The target is a winged helix-turn-helix transcriptional regulator from an unclassified Streptomyces, or possibly one domain of it.

Target sequence: MPEEVEEARRQMCRVLTTISGRWKMEILRLLNERTHRFGEFRHEIPQVTQHMLTKQLRELESDGLMDRTVYAEVSPRVESTLTDKARSP

Starting antibody Fv, numbered sequentially along each chain: VH: QVQLQESGPGLVKPSQTLSLSCTVSGGSISDNTVLWSWIRQYPGKGLEWIGYINSRGDTNYNPSLKSRITISQHTSENQFSLKLNSVTVADTAVYYCARTEYDIEDTMTESIWGQGTMVTVSS VL: QSVLTQPPSASGSPGQSVTISCTGTSSDIGGGYSVSWYQHHPGKAPKLIISENYRPSSGVPDRFSGSKSGNTASLTVSGLQAEDEAEYYCSSGSSSNKVVFGGGTKLTVL

Computed backbone of the complex, before any changes:
């Protein structure tokens, strides 16, 4: 039954990819409204774990859809902002 | 590999302005994730934070030095600078520049320092 | 004068563990500000070894560890090696809108 195991594995991968995409879509929706700090994302999406939120934000940044900016406070403050690329059709 | 190098005069007379530059290689002064810092070390003593600047030009200065400090970016030279006005013998120290990177969670992930440059204030 | 208090020296034999303390107040370490530790070999640039109280910097051996309780942070170096001989500085943010440092601890490997 290796074929059945492979199909189940593929189906699980599709489900996980869809869930990941939902988090990214929600993050992008929030950023389209305004800049956010990490804690604000956690407040708006309480069902996402801290680890998963960090992972999704880093992926969006790597894809050029989000920038982060550190502000010179003590302690430093980091804000996430939607890029021009993410606003393009 | 990002590297930082301080440059400037090793000797400054009292009441003059100390001017130092930090040249950045292997990275960009315009990096939004980074604070660019100046720190000094007194002879035989510990470290003192002078201040830092971000990619937008926003600064934060040690309150004890704030009236005498200017930290600036020089994007075309990929440098940032320190000016310290009205120096006295008490400003004699090794001056370091540093690059500190911050992650999305407001956490420090990296801190890279230059080798330091000795500045002596003497008549 | 440093704002954070460190012992001026510490020592240990190869293979042993040494703990270096860094004590502040409720205005800095005790006020929820994160602690960083730097290693400084004479003639070299200071190197970040611990950030966020306990996170090792990239490339730092896991025998270096940090902890924090109340107004005091600690750096522990286990499995002490000759190259660990250096000066160690702690650092914290503060409610007085400045970054503060300890006075440094000279670690000697016997």
């Amino acid at each position: 039954m290796p074929e059945e195991v492979e199909e189940a594995r593929r189906q699980m991968c599709r489900v996980l990819t869809t869930i990941s995409g939902r988090w990214k879509m929600e993050i992008l929706r929030l950023l389209n409204e305004r800049t956010h700090r990490f804690g604000e994302f956690r407040h708006e999406i309480p069902q996402v774990t801290q680890h998963m939120l960090t992972k999704q934000l880093r992926e969006l940044e790597s894809d050029g859809l989000m920038d982060r900016t550190v502000y010179a406070e003590v302690s430093p403050r980091v804000e996430s902002t939607l890029t021009d690329k993410a606003r393009s059709p | 590999q990002v590297q930082l190098q301080e440059s400037g005069p090793g000797l400054v007379k009292p009441s003059q302005t100390l001017s130092l530059s930090c040249t950045v290689s292997g990275g960009s002064i315009s990096d939004n994730t980074v604070l660019w810092s100046w720190i000094r070390q007194y002879p035989g003593k510990g470290l003192e934070w002078i201040g830092y600047i971000n990619s937008r030009g926003d600064t934060n200065y040690n309150p004890s030095l704030k009236s005498r400090i200017t930290i600036s970016q020089h994007t075309s030279e990929n440098q940032f600078s320190l000016k310290l006005n009205s120096v006295t013998v008490a400003d004699t120290a090794v001056y370091y520049c540093a690059r500190t990177e911050y992650d999305i969670e407001d956490t420090m992930t990296e801190s890279i320092w230059g080798q330091g440059t000795m500045v002596t204030v003497s008549s | 004068q440093s704002v954070l208090t460190q012992p001026p020296s510490a020592s240990g034999s190869p293979g042993q563990s040494v703990t270096i303390s860094c004590t502040g107040t409720s205005s800095d370490i005790g006020g929820g500000y994160s602690v960083s530790w730097y290693q400084h070999h004479p003639g070299k640039a200071p190197k970040l070894i611990i950030s966020e109280n306990y996170r090792p910097s990239s490339g730092v051996p896991d025998r270096f560890s940090g902890s924090k309780s109340g107004n005091t942070a600690s750096l522990t170096v286990s499995g002490l090696q000759a190259e660990d001989e250096a000066e160690y500085y702690c650092s914290s943010g503060s409610s007085s809108n400045k970054v503060v440092f300890g006075g440094g601890t000279k670690l000697t490997v016997l």

Every structure described here, and every gain, loss or lack of change, is a computed estimate rather than a measurement.

## Variant 1: VH position 103

The first edit puts tyrosine in place of VH Asp103, a CDR-H3 residue that only grazes the target's Arg58, Arg68 and Val78. The variant ranks level with the starting design, which remains the template. The tyrosine lies against both arginines and hydrogen-bonds to Arg58, while neighbouring VH Ile104 trades Arg58 for the target's Thr54. The new contacts may simply offset the loss of a negative charge near two positive ones.

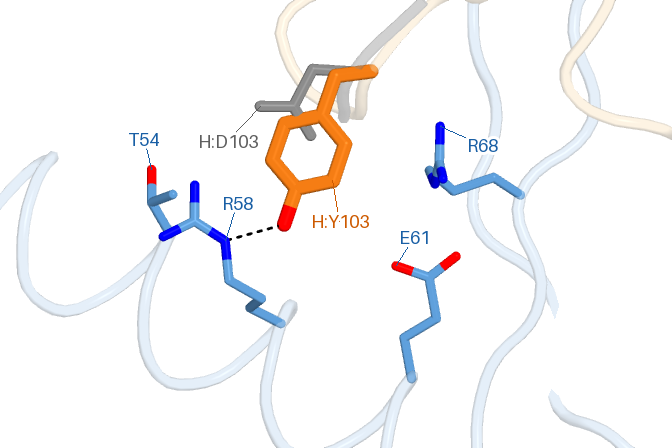
Tyrosine (orange) in place of VH Asp103 (gray), with the target's Thr54, Arg58, Glu61 and Arg68 in blue. In every panel, a dashed line is a polar contact in that particular model; only those that persist from model to model count as bonds in the text.

## Variant 2: VH position 104

Valine goes in place of VH Ile104, which rests against Phe38, Leu57 and Arg58 on the target's helices. This variant ranks higher and becomes the template. The valine keeps Phe38 and Leu57 and exchanges Arg58 for Thr54, which VH Glu105 also now leans on. Farther away, VH Trp49 and VL Val99 reach the target's Val74. One methylene shorter but still hydrophobic, valine probably lets the antibody settle more closely.

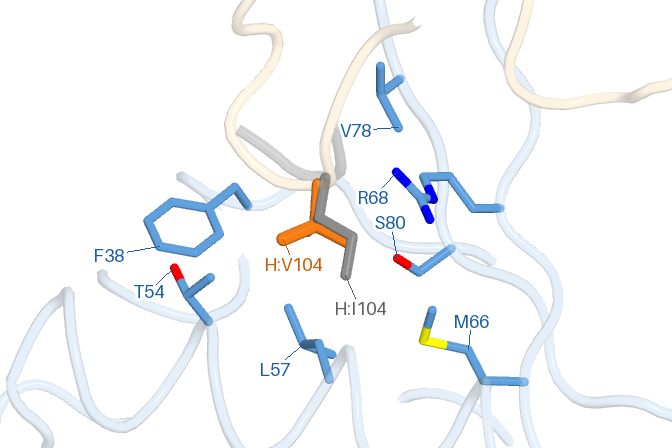
Valine in place of VH Ile104, among the target's Phe38, Thr54, Leu57, Met66, Arg68, Val78 and Ser80.

## Variant 3: VL position 99

In CDR-L3, isoleucine is tried in place of VL Val99, which touches the target's Val74. The ranking is essentially unchanged, and valine stays. Isoleucine makes the same contact, but VH Trp49 and VH Tyr52 lose theirs with Val74. The extra carbon seems to redistribute the packing around this loop residue without improving it.

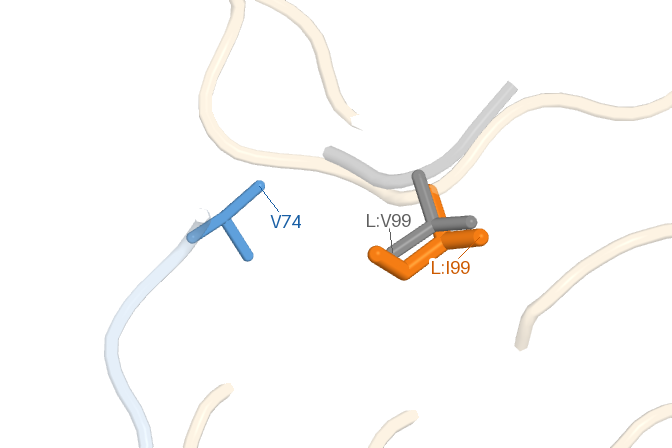
Isoleucine in place of VL Val99, beside the target's Val74.

## Variant 4: VH position 103

This variant has glutamate in place of VH Asp103, which in the current template forms salt bridges with the target's Arg58 and Arg68. The edit is expected neither to help nor to hurt and is not kept. Glutamate preserves both bridges and reaches the target's Thr54, but VH Glu105 loses its hydrogen bond and packing there. One contact with the threonine apparently replaces another.

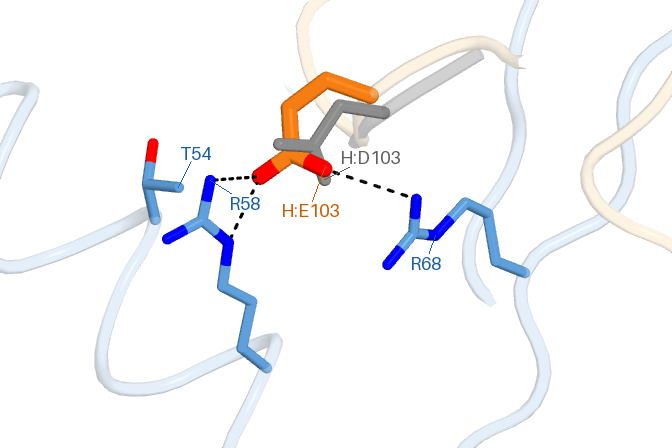
Glutamate in place of VH Asp103, with the target's Thr54, Arg58 and Arg68.

## Variant 5: VH position 33

VH Thr33, in CDR-H1, sits against Arg68 on a strand of the target. With asparagine in place of Thr33, the design ranks lower, so threonine stays. Asparagine still meets Arg68, although VH Trp49 loses the target's Val74 and VH Tyr52 no longer rests against Glu73. The change of shape may shift the antibody a little along the loop that carries these residues.

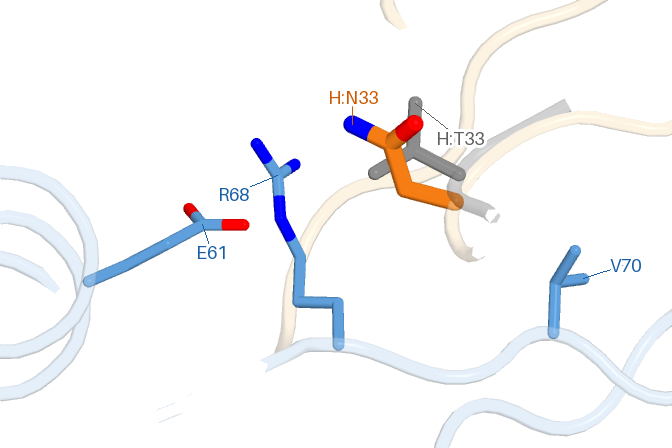
Asparagine in place of VH Thr33, near the target's Glu61, Arg68 and Val70.

## Variant 6: VH position 33

Next comes isoleucine in place of VH Thr33, at the same contact with the target's Arg68. This edit is also expected to hurt and is dropped. The Arg68 contact survives, and VH Trp49 again loses the target's Val74, but that loss was tolerated in variant 3, so the contacts explain little. Since both a polar and a branched nonpolar replacement rank lower, threonine's compact size or its hydroxyl may be what counts.

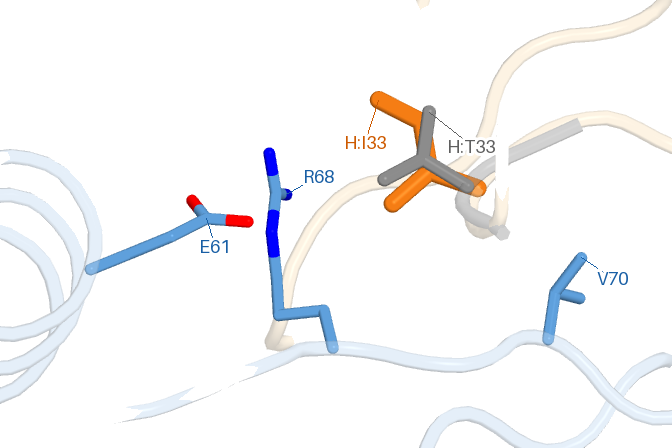
Isoleucine in place of VH Thr33, near the target's Glu61, Arg68 and Val70.

## Variant 7: VH position 52

The edit is leucine in place of VH Tyr52, a CDR-H2 residue that covers the target's loop at Ala72, Glu73 and Val74 and hydrogen-bonds to the Glu73 backbone. The variant ranks far lower, and the template stands. Leucine reaches only Ala72 and cannot form the hydrogen bond. VH Asn60 also loses its bond to the Ala72 backbone, and VH Leu35 its contact with that residue, suggesting that tyrosine helps position the loop for its neighbours.

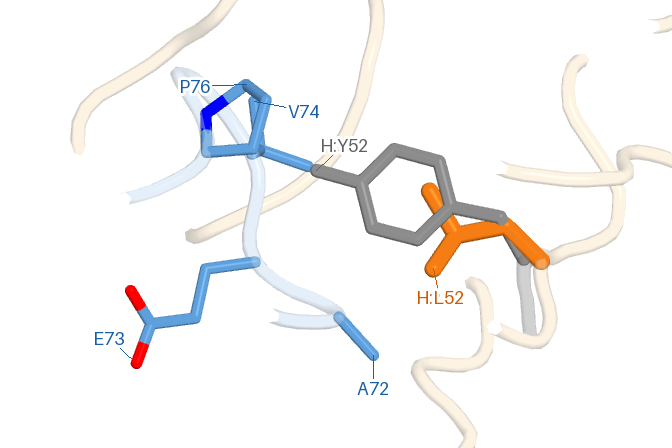
Leucine in place of VH Tyr52, facing the target's Ala72, Glu73, Val74 and Pro76.

## Variant 8: VL position 33

Phenylalanine is introduced in place of VL Tyr33, a CDR-L1 residue that just brushes the target's Val74 and Ser75. It makes no appreciable difference to the ranking and is not carried forward. The new ring is equally peripheral, and no other contact changes, so the hydroxyl seems to contribute little.

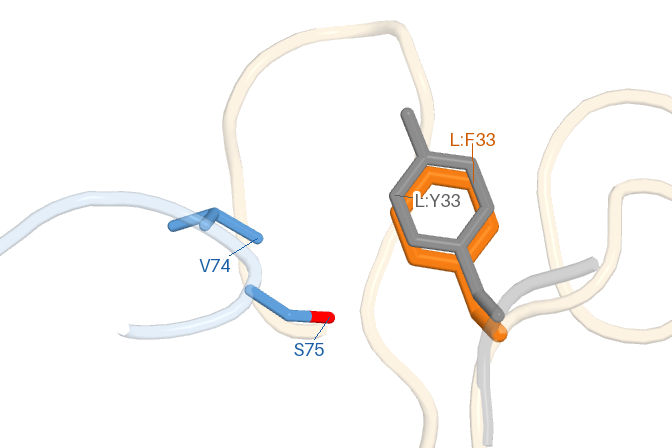
Phenylalanine in place of VL Tyr33, near the target's Val74 and Ser75.

## Variant 9: VH position 54

Here isoleucine stands in place of VH Asn54, a CDR-H2 residue that hydrogen-bonds to the backbone of the target's Val70. The edit is expected to hurt greatly and is discarded. The complex cannot be modelled with confidence, so no new contacts can be assigned. Plausibly, a branched hydrocarbon crowds the target's strand while leaving its backbone without a polar partner.

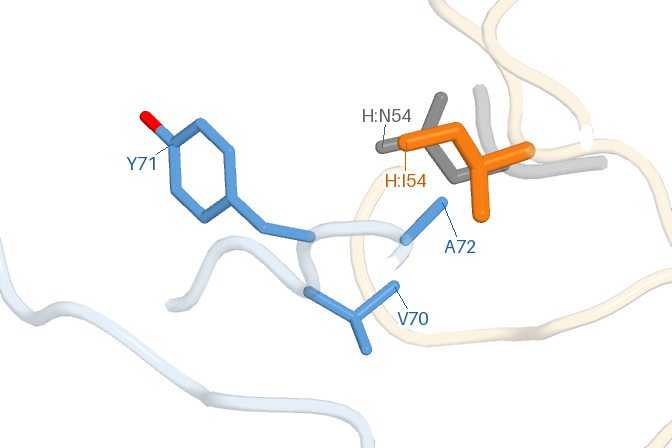
Isoleucine in place of VH Asn54, with the target's Val70, Tyr71 and Ala72.

## Variant 10: VH position 52

Glycine in place of VH Tyr52 removes the side chain that spans the target's Ala72 to Val74 and bonds to the Glu73 backbone. The result ranks far below the template and is set aside. Glycine scarcely reaches Ala72, and VH Trp49 loses Val74. A new hydrogen bond from VL Asn97 to the Val74 backbone appears unable to make up for the missing ring and hydroxyl.

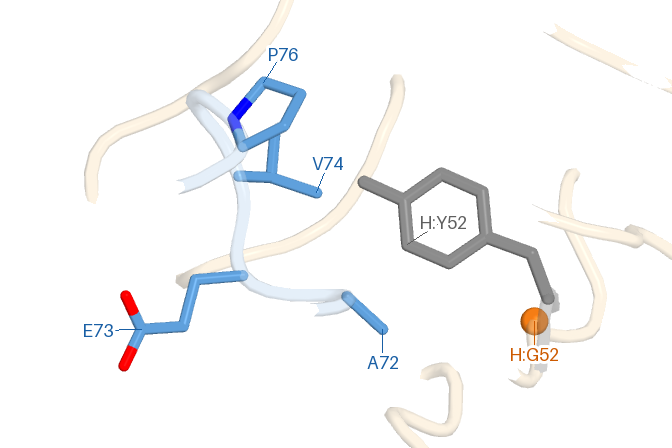
Glycine in place of VH Tyr52, facing the target's Ala72, Glu73, Val74 and Pro76.

## Variant 11: VH position 52

A further variant carries proline in place of VH Tyr52, the residue lying across the target's Ala72, Glu73 and Val74. It ranks lower, though by less than leucine or glycine, and is not adopted. Proline makes only a glancing contact with Ala72, and VL Val99 loses Val74. Lack of reach and of a hydrogen bond probably accounts for the drop, but the contacts do not show why it is milder.

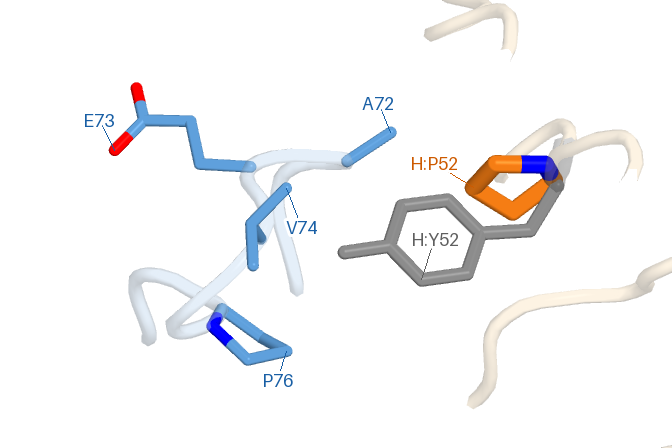
Proline in place of VH Tyr52, facing the target's Ala72, Glu73, Val74 and Pro76.

## Variant 12: VH position 105

In CDR-H3, tyrosine goes in place of VH Glu105, which lies against the target's Phe38 and Thr54 and hydrogen-bonds to the latter. This variant ranks much lower, so glutamate is retained. Tyrosine touches both residues but forms no hydrogen bond, and VL Val99 loses the target's Val74. Variant 4 gave up the same bond without penalty, so the ring's bulk or the lost negative charge is likely to matter as well.

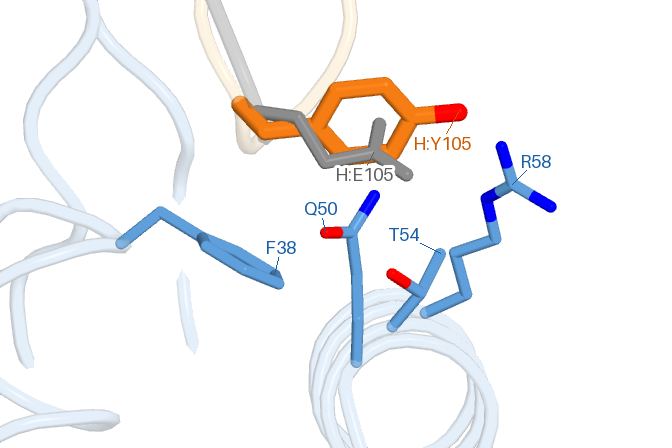
Tyrosine in place of VH Glu105, with the target's Phe38, Gln50, Thr54 and Arg58.

## Variant 13: VH position 52

This edit places glutamine in place of VH Tyr52, with its Glu73 backbone bond and its cover of the target's Ala72 to Val74. It is expected to hurt, and tyrosine stays. Glutamine bonds to the Ala72 backbone instead, and VL Asn97 to that of Val74, while VH Arg56 loses the target's Tyr71. Like leucine, glycine and proline, glutamine makes no contact with Glu73 or Val74, which suggests that the loop needs both tyrosine's broad surface and its far-reaching hydroxyl.

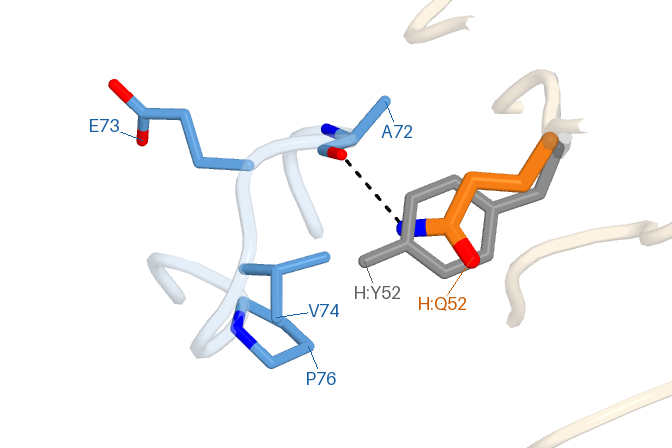
Glutamine in place of VH Tyr52, facing the target's Ala72, Glu73, Val74 and Pro76.

## Variant 14: VH position 35

VH Leu35, in CDR-H1, nestles among the target's Val70, Ala72 and Pro76. Tryptophan in place of Leu35 ranks far lower and is not kept. The prediction yields no reliable arrangement of the complex from which to read contacts. The likeliest reading is that this small nonpolar patch accommodates leucine but has no room for an indole.

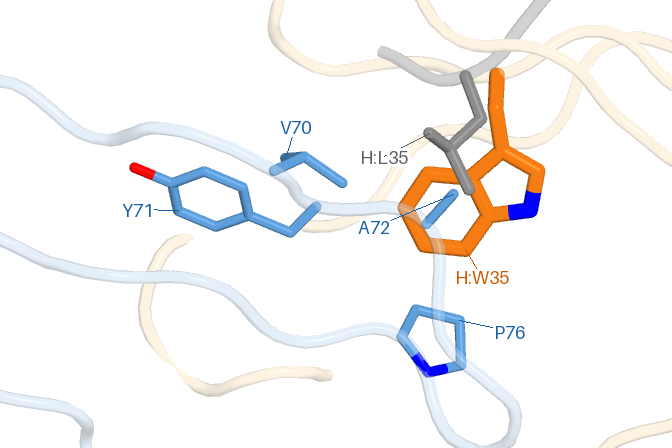
Tryptophan in place of VH Leu35, with the target's Val70, Tyr71, Ala72 and Pro76.

## Variant 15: VH position 106

Glutamate is tried in place of VH Asp106, a CDR-H3 residue that forms a salt bridge with the target's Arg37 and a hydrogen bond to the Val78 backbone. The variant ranks higher and becomes the template. Glutamate keeps both interactions and also lies along the target's Arg77 and Val78. Its additional methylene probably supplies packing against this strand while leaving the carboxylate within reach of its partners.

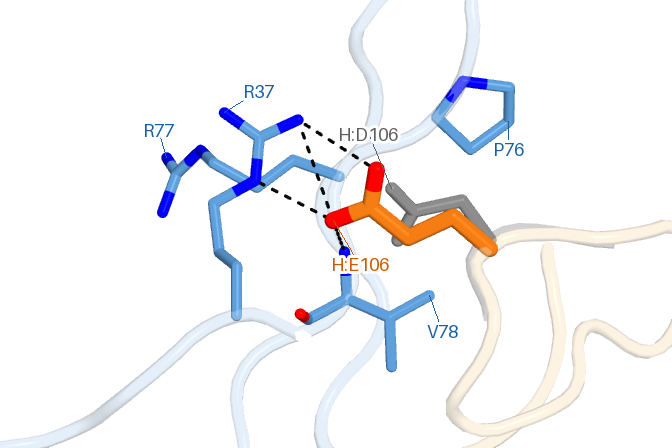
Glutamate in place of VH Asp106, with the target's Arg37, Pro76, Arg77 and Val78.

## The final design and what the target favors

The best design carries valine in place of VH Ile104 and glutamate in place of VH Asp106. It ranks far higher than the start, and its interface is predicted with confidence.

Final sequence: VH: QVQLQESGPGLVKPSQTLSLSCTVSGGSISDNTVLWSWIRQYPGKGLEWIGYINSRGDTNYNPSLKSRITISQHTSENQFSLKLNSVTVADTAVYYCARTEYDVEETMTESIWGQGTMVTVSS VL: QSVLTQPPSASGSPGQSVTISCTGTSSDIGGGYSVSWYQHHPGKAPKLIISENYRPSSGVPDRFSGSKSGNTASLTVSGLQAEDEAEYYCSSGSSSNKVVFGGGTKLTVL

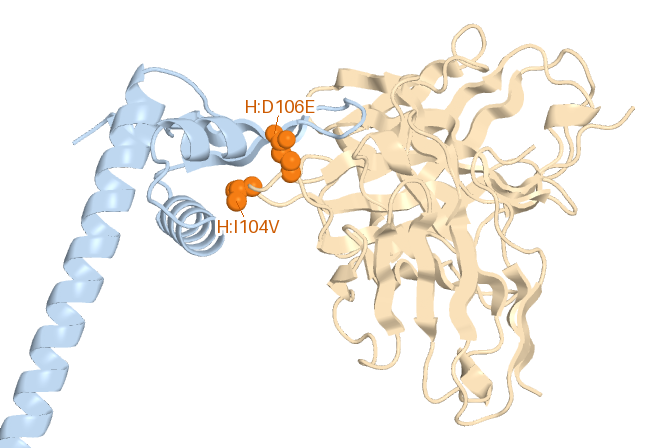
The final complex, with the target in pale blue, the antibody in pale orange and the side chains that differ from the start as orange spheres.

Along the target's strand and loop from Arg68 to Pro76, the predictions favor close-fitting side chains and hydrogen bonds to the backbone. These come from tyrosine at VH 52 across Ala72 to Val74, asparagine at VH 54 for the Val70 backbone, leucine at VH 35 among Val70, Ala72 and Pro76, and threonine at VH 33 beside Arg68. VH Asn32, Asn60 and Tyr102 add further backbone bonds in the model, although none was varied.

For CDR-H3, they favor a small hydrophobic residue among acidic ones: valine at VH 104 against the target's Thr54 and Leu57, glutamate at VH 105 by Phe38 and Thr54, and glutamate at VH 106 to span Arg37 and Val78. VH 103 is more tolerant, with either acid or tyrosine serving beside Arg58 and Arg68, and conservative edits at VL 33 and VL 99 are neutral. The predictions argue against large aromatics at VH 35 or VH 105, against enlarging VH Thr33, and against giving up the backbone-binding side chains of VH Tyr52 and VH Asn54.